A protein surface rich in lysine and arginine poses an awkward chemical problem: the side chains are long, flexible and well solvated, so a binder has to repay the cost of ordering them and displacing their water. The site considered here, on a bacterial acylphosphatase, mixes such residues with glutamates and isoleucines across strands and loops. All structures and binding effects below come from modelling, and none is a laboratory result.

Target sequence: MKHINIRITGKVQGVSFRATTKAIADQMSVRGIVRNEKDGTLYLEAEGDEASLEVFEEWCHEGPDRAKIETVEVTPGEMKNYRNFEIIKR

Starting antibody Fv: VH: QVQLQQSGAELARPGASVKLSCKASGYTIDDYYTNWVKQRTGQGLEWIGEIVILLDLIYYNEKFKGKATLTADKSSSTAYMQLSSLTSEDSAVYFCTRDNLFESSPAQSFDYWGQGTLVTVSA VL: QAVVTQESALTTSPGETVTLTCRSSTGAVTTSDEANWVQEKPDHLFTGLIGGTSNLNPGVPARFSGSLIGDKAALTITGAQTEDEAIYFCALMYVDEVVFGGGTKLTVL

Here is the predicted structure of the unmutated complex.
């Protein structure tokens, strides 16, 4: 089990990114959070086995159809032991 | 039972600081925004700011930056607000209230409030 | 800074339907403003009724509902009861702040 932090830049807000990410994460048994940042970026934390996190990270580079991704920055982090993958309300 | 228990009334002199507490029971404090609200006598409500432990995030109303400092302690399930450089304008009742962090949770938006803490700044 | 405006007072009778409104100085209220409705009863007894414009908080009676009507957020009490006599605040969730209205005193006679 590993923990990664992800920041995505581009046209990534208002394009159903958070909802789609939760659906993908739930299918992959990836736990964590996704939120919109005030600076227009998307911030995620993901926890899972290495194979699941590789697939999840690949999806983050694709995004939903309406997204236009410029960068995806991934950094390791400490486990927080999220129970589910959740969309942060604001 | 969900409950937010606030600390007792404060009487302070101008220029002093006070630290208010808000102890949460019946739920996991780190998964909620804990909000602080000011109510002056005969006036409405002013939002001061919010803190959420899970994300290490604190947001302030610009009006209260430098006046209020929010902290929280997971082990005691307690949120704190320190008010500094007190003036008569700070005399009010201060409330804590919770807001749901996650979209998947039941709507629990400002559903429970503390009983309020009266702060009186002597002239 | 945005100003949130509510009726200062409204009077209704038991069994009647009453609607309280919440207006923003910045323009029409939309679902992105995530209007909240909070009830204050005597001695600072606050209870949240509605979040996110229309989501009823658990345990709140079904006679309370939230909506958008024209340019405003609205709280509707269908079949008002005497215990609904209270002050009702709306709050709008702007980008980086929460703004409360001045409150509506509801009298039930």
């Amino acid at each position: 089990m590993k923990h990664i932090n992800i920041r995505i830049t581009g046209k990534v807000q208002g394009v159903s990114f958070r909802a789609t990410t939760k659906a993908i994460a739930d299918q992959m048994s990836v736990r964590g959070i996704v939120r919109n940042e005030k600076d227009g970026t998307l911030y995620l934390e993901a926890e899972g086995d290495e194979a699941s996190l590789e697939v999840f990270e690949e999806w983050c580079h694709e995004g939903p159809d309406r997204a236009k991704i410029e960068t995806v920055e991934v950094t390791p982090g400490e486990m927080k032991n999220y129970r589910n993958f959740e969309i942060i309300k604001r | 039972q969900v409950q937010l228990q606030q600390s007792g009334a404060e009487l302070a002199r101008p220029g002093a600081s006070v630290k208010l507490s808000c102890k949460a029971s019946g739920y996991t404090i780190d998964d909620y925004y804990t909000n602080w609200v000011k109510q002056r006598t005969g006036q409405g409500l002013e939002w001061i700011g919010e803190i959420v432990i899970l994300l290490d995030l604190i947001y302030y109303n610009e009006k209260f930056k430098g006046k209020a400092t929010l902290t929280a302690d997971k082990s005691s399930s307690t949120a704190y607000m320190q008010l500094s450089s007190l003036t008569s304008e700070d005399s009010a009742v201060y409330f804590c209230t919770r807001d749901n962090l996650f979209e998947s949770s039941p709507a629990q938006s400002f559903d429970y409030w503390g009983q309020g803490t009266l702060v009186t700044v002597s002239a | 800074q945005a100003v949130v405006t509510q009726e200062s007072a409204l009077t209704t009778s038991p069994g009647e339907t009453v609607t309280l409104t919440c207006r923003s100085s910045t323009g029409a209220v939309t679902t992105s403003d995530e209007a909240n409705w909070v009830q204050e009863k005597p001695d600072h007894l606050f209870t949240g009724l509605i979040g996110g414009t229309s989501n009823l908080n658990p345990g709140v009676p079904a006679r309370f509902s939230g909506s958008l009507i024209g340019d405003k957020a609205a709280l509707t009490i269908t079949g008002a009861q005497t215990e609904d006599e209270a002050i009702y605040f709306c709050a709008l969730m702007y980008v980086d702040e929460v703004v409360f209205g001045g409150g509506t005193k509801l009298t039930v006679l």

Binder residues carry H: or L: for the heavy or light chain and are numbered sequentially along each chain, without an antibody numbering scheme. Residues with no prefix belong to the target.

In the starting design, CDR-H3 runs along the target's C-terminal stretch, with H:Leu101 and H:Glu103 pairing backbone to backbone with Lys89 and Ile87. H:Asp99 forms salt bridges with Lys89 and Arg90, and H:Glu50 with Arg90. CDR-H2 reaches Ile33, Arg35, Lys80, Tyr82 and Ile88, while L:Asp96 rests against Lys38.

The first candidate has tyrosine in place of L:Val95 and outperforms the starting design in silico. The valine, in CDR-L3, has no steady contact with the target. The longer tyrosine lies against Asn36, Glu37 and Lys38 and hydrogen bonds to Gln13, while its backbone bonds to Arg90. An aromatic ring with a polar tip plausibly suits this polar patch, and the edit is carried forward.

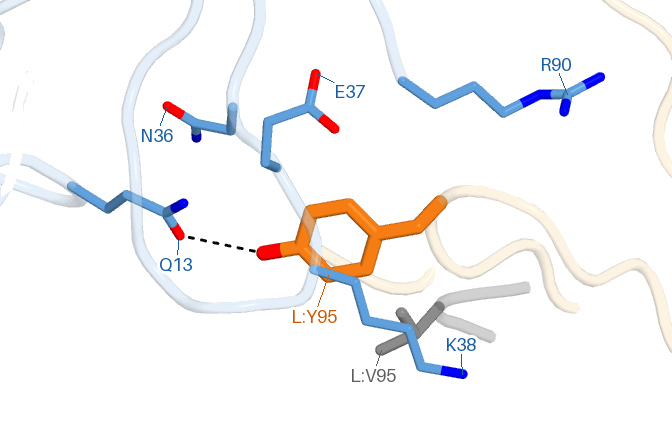
Tyrosine (orange) in place of L:Val95 (gray, from the old binder laid onto the new pose), with target residues Gln13, Asn36, Glu37, Lys38 and Arg90 in blue. These views use one predicted model apiece and draw its polar contacts as dashes; only those that persist from model to model count as bonds in the text.

With aspartate in place of H:Ser104, predicted binding is weaker than for the best design so far. The serine hydrogen bonds to Glu86, whereas aspartate makes no lasting contact. A hydroxyl donor has become a carboxylate beside another carboxylate, so repulsion probably adds to the lost bond. Serine stays.

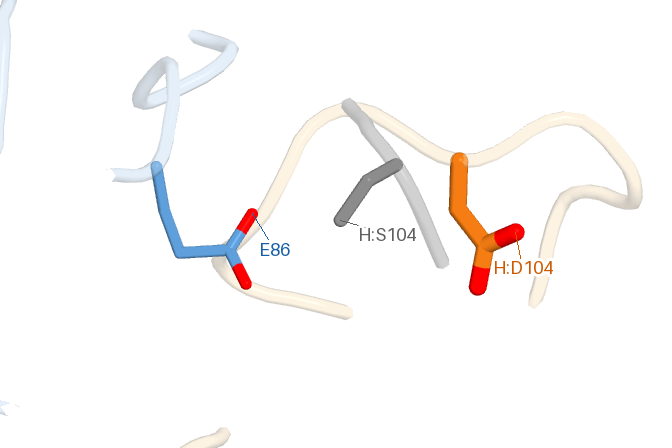
Aspartate in place of H:Ser104, shown with Glu86.

Asparagine in place of H:Phe102 is predicted to be strongly deleterious. The phenyl ring of this CDR-H3 residue covers both Glu86 and Ile88, but the small polar amide reaches only Glu86. H:Asn100 also stops packing against Lys89. This single edit suggests that nonpolar cover for Ile88 matters a great deal, and phenylalanine is retained.

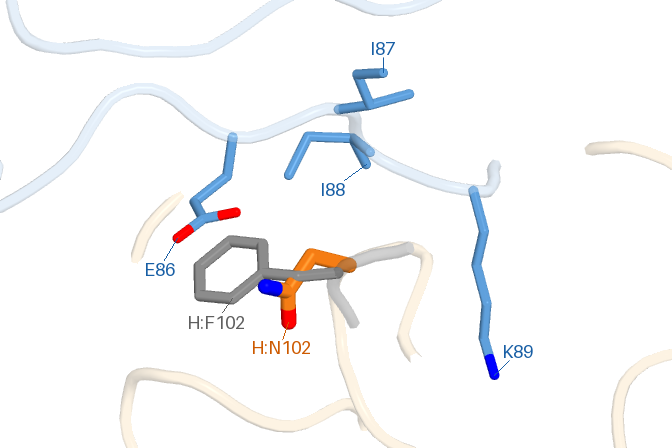
Asparagine in place of H:Phe102, beside the target stretch from Glu86 to Lys89.

The next candidate combines leucine in place of H:Phe102, phenylalanine in place of L:Tyr95 and leucine in place of L:Glu97. It underperforms badly in silico. H:Leu102 misses Ile88 despite being hydrophobic. L:Phe95 keeps the ring packing but has no hydroxyl for Gln13, and L:Leu97 gives up a salt bridge with Lys38. Each edit removes something, so the cost cannot be divided among them; none is kept.

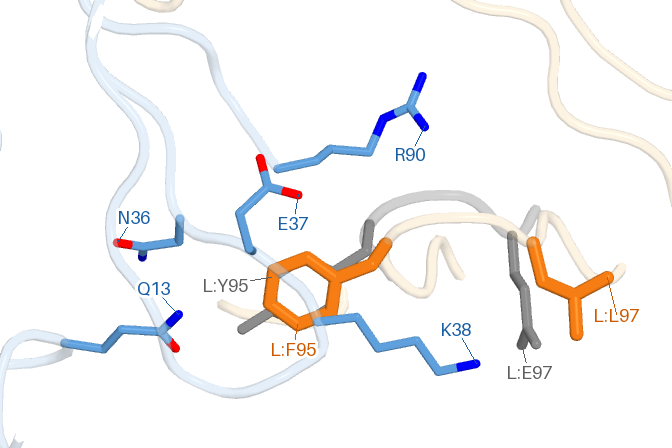
Phenylalanine in place of L:Tyr95 and leucine in place of L:Glu97, with Gln13, Asn36, Glu37, Lys38 and Arg90.

Given aspartate in place of H:Ala107 and glutamate in place of L:Met93, the modelled interaction gets stronger. Methionine only packs against Arg90; glutamate preserves that packing and adds salt bridges to Lys89 and Arg90. Neither residue at H:107 has a steady target contact. The new ion pairs are the likelier explanation, although added negative charge near a basic site could help from either position. Both edits join the best design so far.

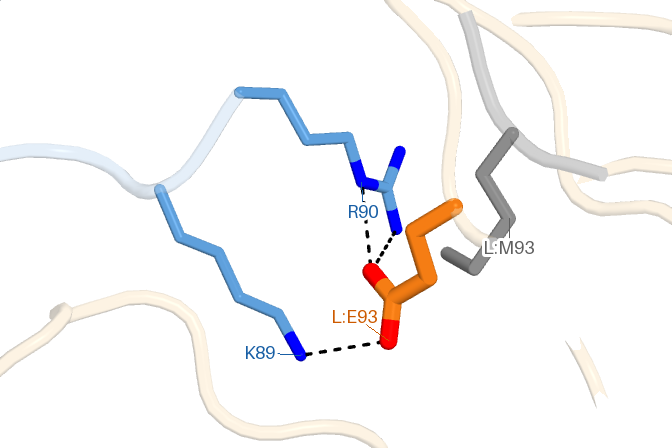
Glutamate in place of L:Met93, shown with Lys89 and Arg90.

A candidate with isoleucine in place of H:Leu55, glycine in place of H:Asn100 and glycine in place of L:Glu93 is predicted to bind worse. H:Ile55 holds on to Ile88 but loses Ile33. H:Gly100 only grazes Lys89, which asparagine packs against and hydrogen bonds to, and L:Gly93 forfeits the salt bridges to Lys89 and Arg90. Losing that carboxylate is a plausible cause, though it is not tested alone. The set is dropped.

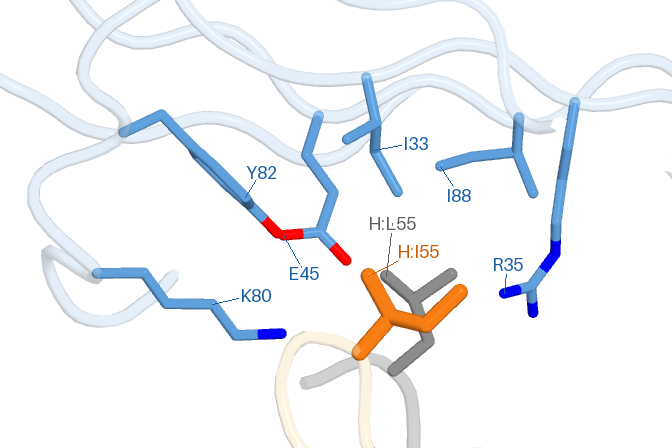
Isoleucine in place of H:Leu55, with Ile33, Arg35, Tyr82 and Ile88 among the surrounding target residues.

Isoleucine in place of H:Glu103, together with isoleucine in place of L:Val29, is predicted to be neutral. Glutamate's salt bridge with Arg18 disappears, but H:Ile103 maintains the backbone pairing with Ile87 and the packing on Ile87 and Lys89. L:29 stays off the interface. The Arg18 bridge therefore appears dispensable, and the best design so far is unchanged.

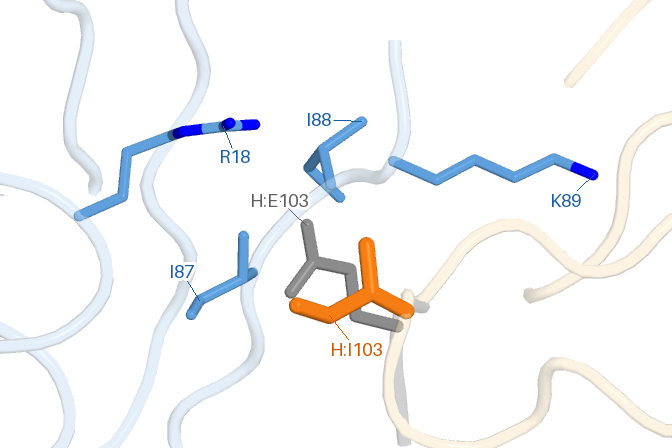
Isoleucine in place of H:Glu103, shown with Arg18, Ile87, Ile88 and Lys89.

With proline in place of H:Glu103, the modelled interaction gets much weaker. Proline still packs on Ile87 and Lys89, but it has no amide hydrogen to donate, and the backbone pairing with Ile87 is gone. The neighbouring H:Ser104 also loses Glu86. Since isoleucine sheds the Arg18 bridge without evident harm, the disrupted main chain is the probable cause. Proline is not adopted.

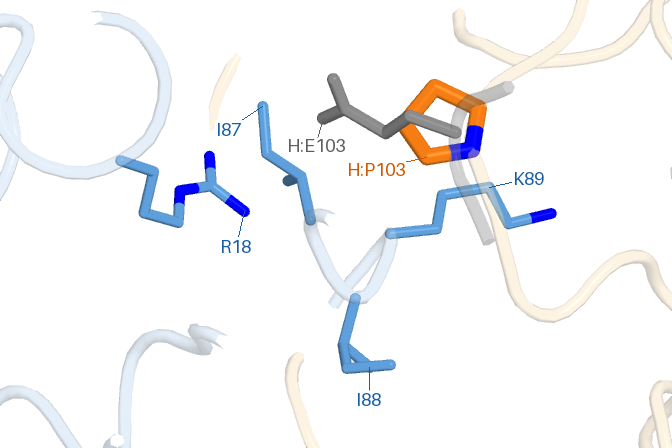
Proline in place of H:Glu103, shown with Arg18, Ile87, Ile88 and Lys89.

Methionine in place of H:Leu54 and glutamate in place of L:Asp96 leave predicted binding about the same. Methionine packs on Tyr82 as leucine does, though the backbone hydrogen bond to Lys80 lapses. Glutamate remains against Lys38 without aspartate's salt bridge. These conservative edits seem tolerated as a pair, perhaps helped by a new bond from H:Tyr33 to the Arg90 backbone, but are not carried forward.

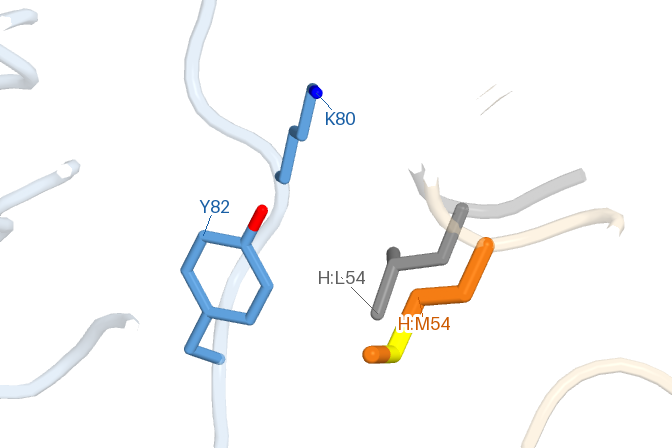
Methionine in place of H:Leu54, shown with Lys80 and Tyr82.

Another candidate carries histidine in place of H:Leu55, glutamine in place of H:Leu57 and lysine in place of H:Phe102, and is predicted to bind far worse. Histidine keeps Ile33 but loses Ile88, glutamine hardly reaches the Arg35 that leucine packs against, and lysine contacts only Glu86. Polar groups thus replace much of the nonpolar cover around Ile88. That fits the asparagine result at H:102, although the edits are not separated here. All are discarded.

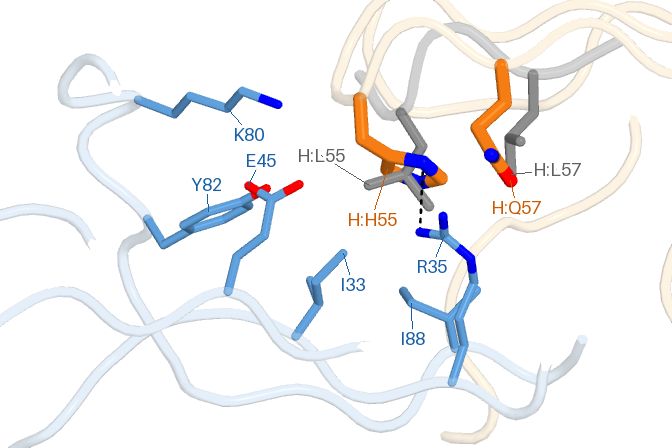
Histidine in place of H:Leu55 and glutamine in place of H:Leu57, with Ile33, Arg35, Tyr82 and Ile88.

Predicted binding is much weaker with valine in place of H:Glu50, arginine in place of L:Tyr95 and tyrosine in place of L:Asp96. Valine abandons the Arg90 salt bridge. Arginine hydrogen bonds to Gln13 and the Lys38 backbone but lacks the ring's packing on Glu37 and Lys38. L:Tyr96 packs on Arg90 instead of pairing with Lys38, and L:Glu93 loses its bridge to Lys89. Removing acids while adding a base probably suits this basic surface poorly, and the candidate is set aside.

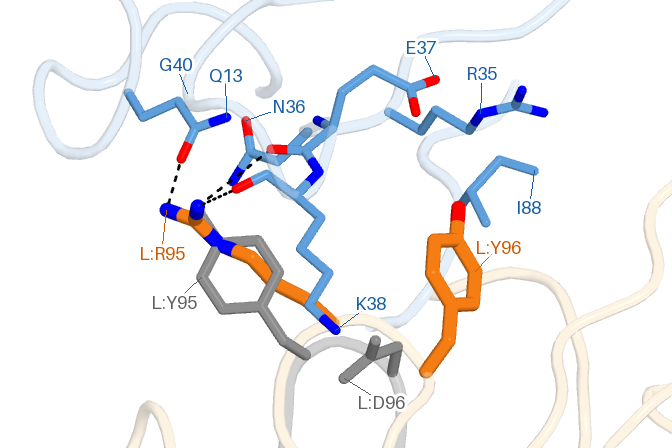
Arginine in place of L:Tyr95 and tyrosine in place of L:Asp96, with Gln13, Arg35, Asn36, Glu37 and Lys38.

The combination of phenylalanine in place of H:Tyr33, glycine in place of H:Asn100 and isoleucine in place of L:Asp96 underperforms by a wide margin in silico. Phenylalanine still packs on Arg90. Glycine holds Lys89 only through its backbone, and isoleucine touches Lys38 without a salt bridge. Lost polar contacts and a more flexible CDR-H3 may contribute, but the contacts do not fully explain so large a drop. These edits are not kept.

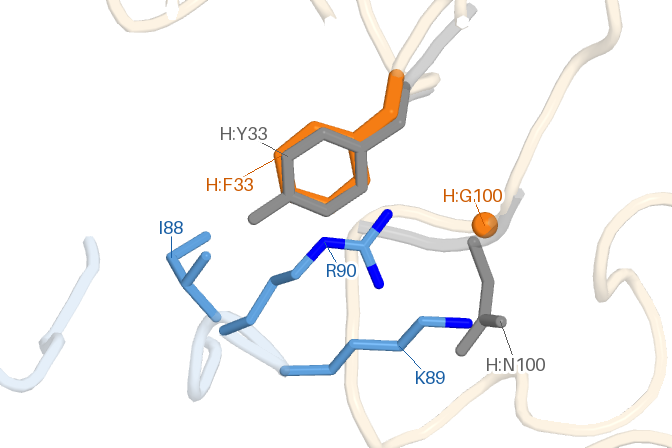
Phenylalanine in place of H:Tyr33 and glycine in place of H:Asn100, with Ile88, Lys89 and Arg90.

A candidate with isoleucine in place of H:Leu55, isoleucine in place of H:Glu103 and tyrosine in place of L:Glu34 is predicted to bind better. H:Ile55 only brushes Ile33, Arg35 and Ile88, a looser fit than leucine's. H:Ile103 again trades away Arg18 while preserving the backbone pairing. In CDR-L1, where glutamate scarcely meets Lys89, tyrosine packs against it and hydrogen bonds to its backbone. That new contact is the most plausible source of the gain, though it is not isolated. All three edits are carried forward.

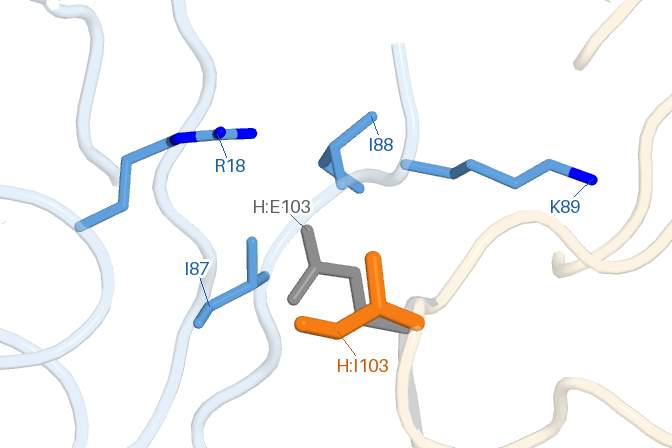
Isoleucine in place of H:Glu103, beside Arg18 and the stretch from Ile87 to Lys89.

Glutamate in place of H:Asp99, with valine in place of H:Phe102, is predicted to be deleterious. The longer acid keeps the Arg90 salt bridge but loses Lys89, and valine, like the other replacements for this phenylalanine, fails to reach Ile88. New salt bridges from H:Asp56 to Lys80 and from H:Asp107 to Lys89 apparently do not compensate. Neither edit is retained.

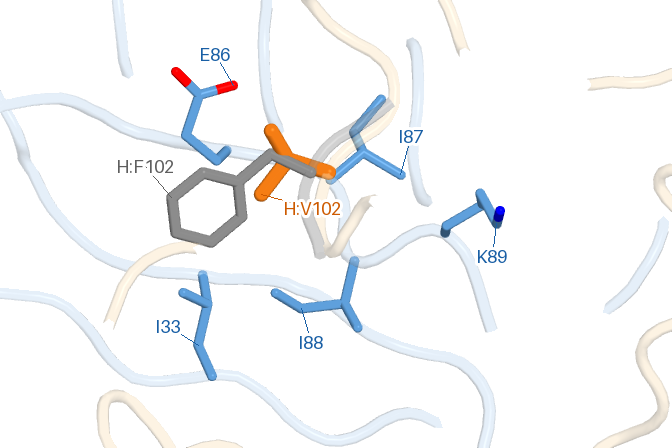
Valine in place of H:Phe102, with Ile33 and the stretch from Glu86 to Lys89.

The modelled interaction gets far weaker with arginine in place of H:Leu54, serine in place of H:Asn100 and glycine in place of L:Tyr34. Arginine still contacts Tyr82 and the Lys80 backbone, but brings positive charge near that lysine. Serine has little of asparagine's hold on Lys89, and glycine removes the tyrosine's packing and hydrogen bond altogether. Uncovering Lys89 and adding a like charge may both hurt; the best design so far stands.

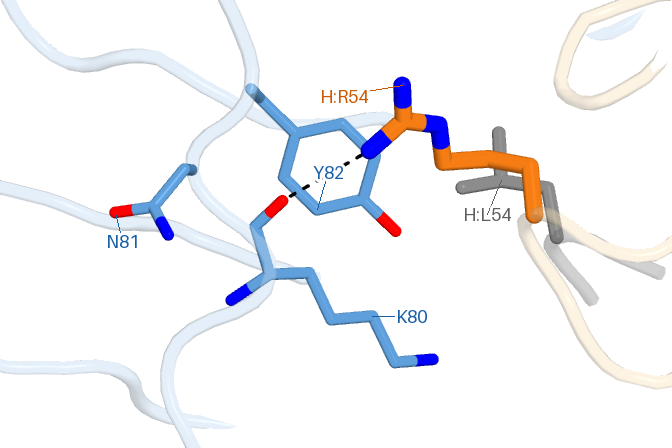
Arginine in place of H:Leu54, shown with Lys80, Asn81 and Tyr82.

Alanine in place of H:Asn100 makes no appreciable difference to predicted binding. Asparagine's side-chain hydrogen bond and packing with Lys89 go, but the backbone bond survives and H:Ser109 picks up a hydrogen bond to that lysine. The amide seems expendable here, which cautions against blaming its loss for the glycine and serine results. Asparagine stays.

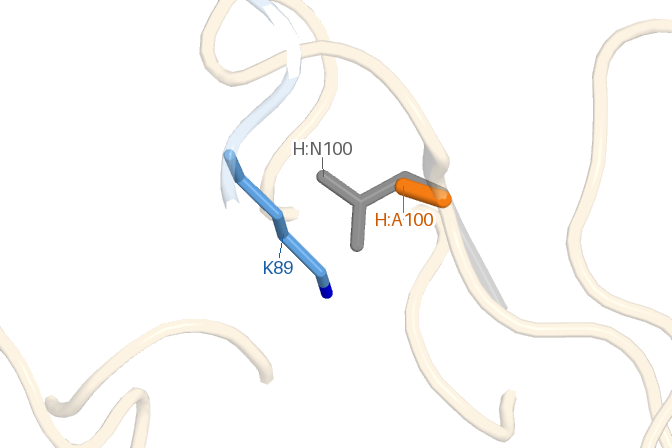
Alanine in place of H:Asn100, shown with Lys89.

The best design overall has isoleucine in place of H:Leu55 and H:Glu103, aspartate in place of H:Ala107, tyrosine in place of L:Glu34 and L:Val95, and glutamate in place of L:Met93. It far outperforms the starting design in silico, and its interface is modelled with confidence.

Final sequences: VH: QVQLQQSGAELARPGASVKLSCKASGYTIDDYYTNWVKQRTGQGLEWIGEIVILIDLIYYNEKFKGKATLTADKSSSTAYMQLSSLTSEDSAVYFCTRDNLFISSPDQSFDYWGQGTLVTVSA VL: QAVVTQESALTTSPGETVTLTCRSSTGAVTTSDYANWVQEKPDHLFTGLIGGTSNLNPGVPARFSGSLIGDKAALTITGAQTEDEAIYFCALEYYDEVVFGGGTKLTVL

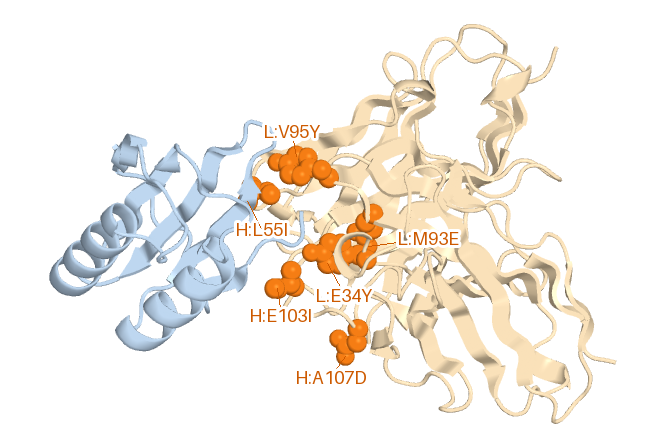
The whole final complex, with the target in pale blue, the binder in pale orange and the side chains that differ from the start as orange spheres.

For this target, the predictions favor a binder that grips the stretch from Glu86 to Arg90 by both backbone and side chains. CDR-H3 should pair with the main chain through H:101 and H:103, where glutamate and isoleucine both serve. Phenylalanine at H:102 covers Ile88, and serine at H:104 donates a hydrogen bond to Glu86. Around Lys89 and Arg90, the favored arrangement is carboxylates at H:50, H:99 and L:93, flanked by tyrosines at H:33 and L:34. Tyrosine at L:95 and an acid at L:96 suit the region around Lys38, while H:54 and H:100 allow some variation.

The predictions argue against proline at H:103, aspartate at H:104 and smaller or polar replacements for H:Phe102. With less certainty about individual edits, they also disfavor combinations that strip acids from around Lys38, Lys89 and Arg90 or add positive charge to this already basic site.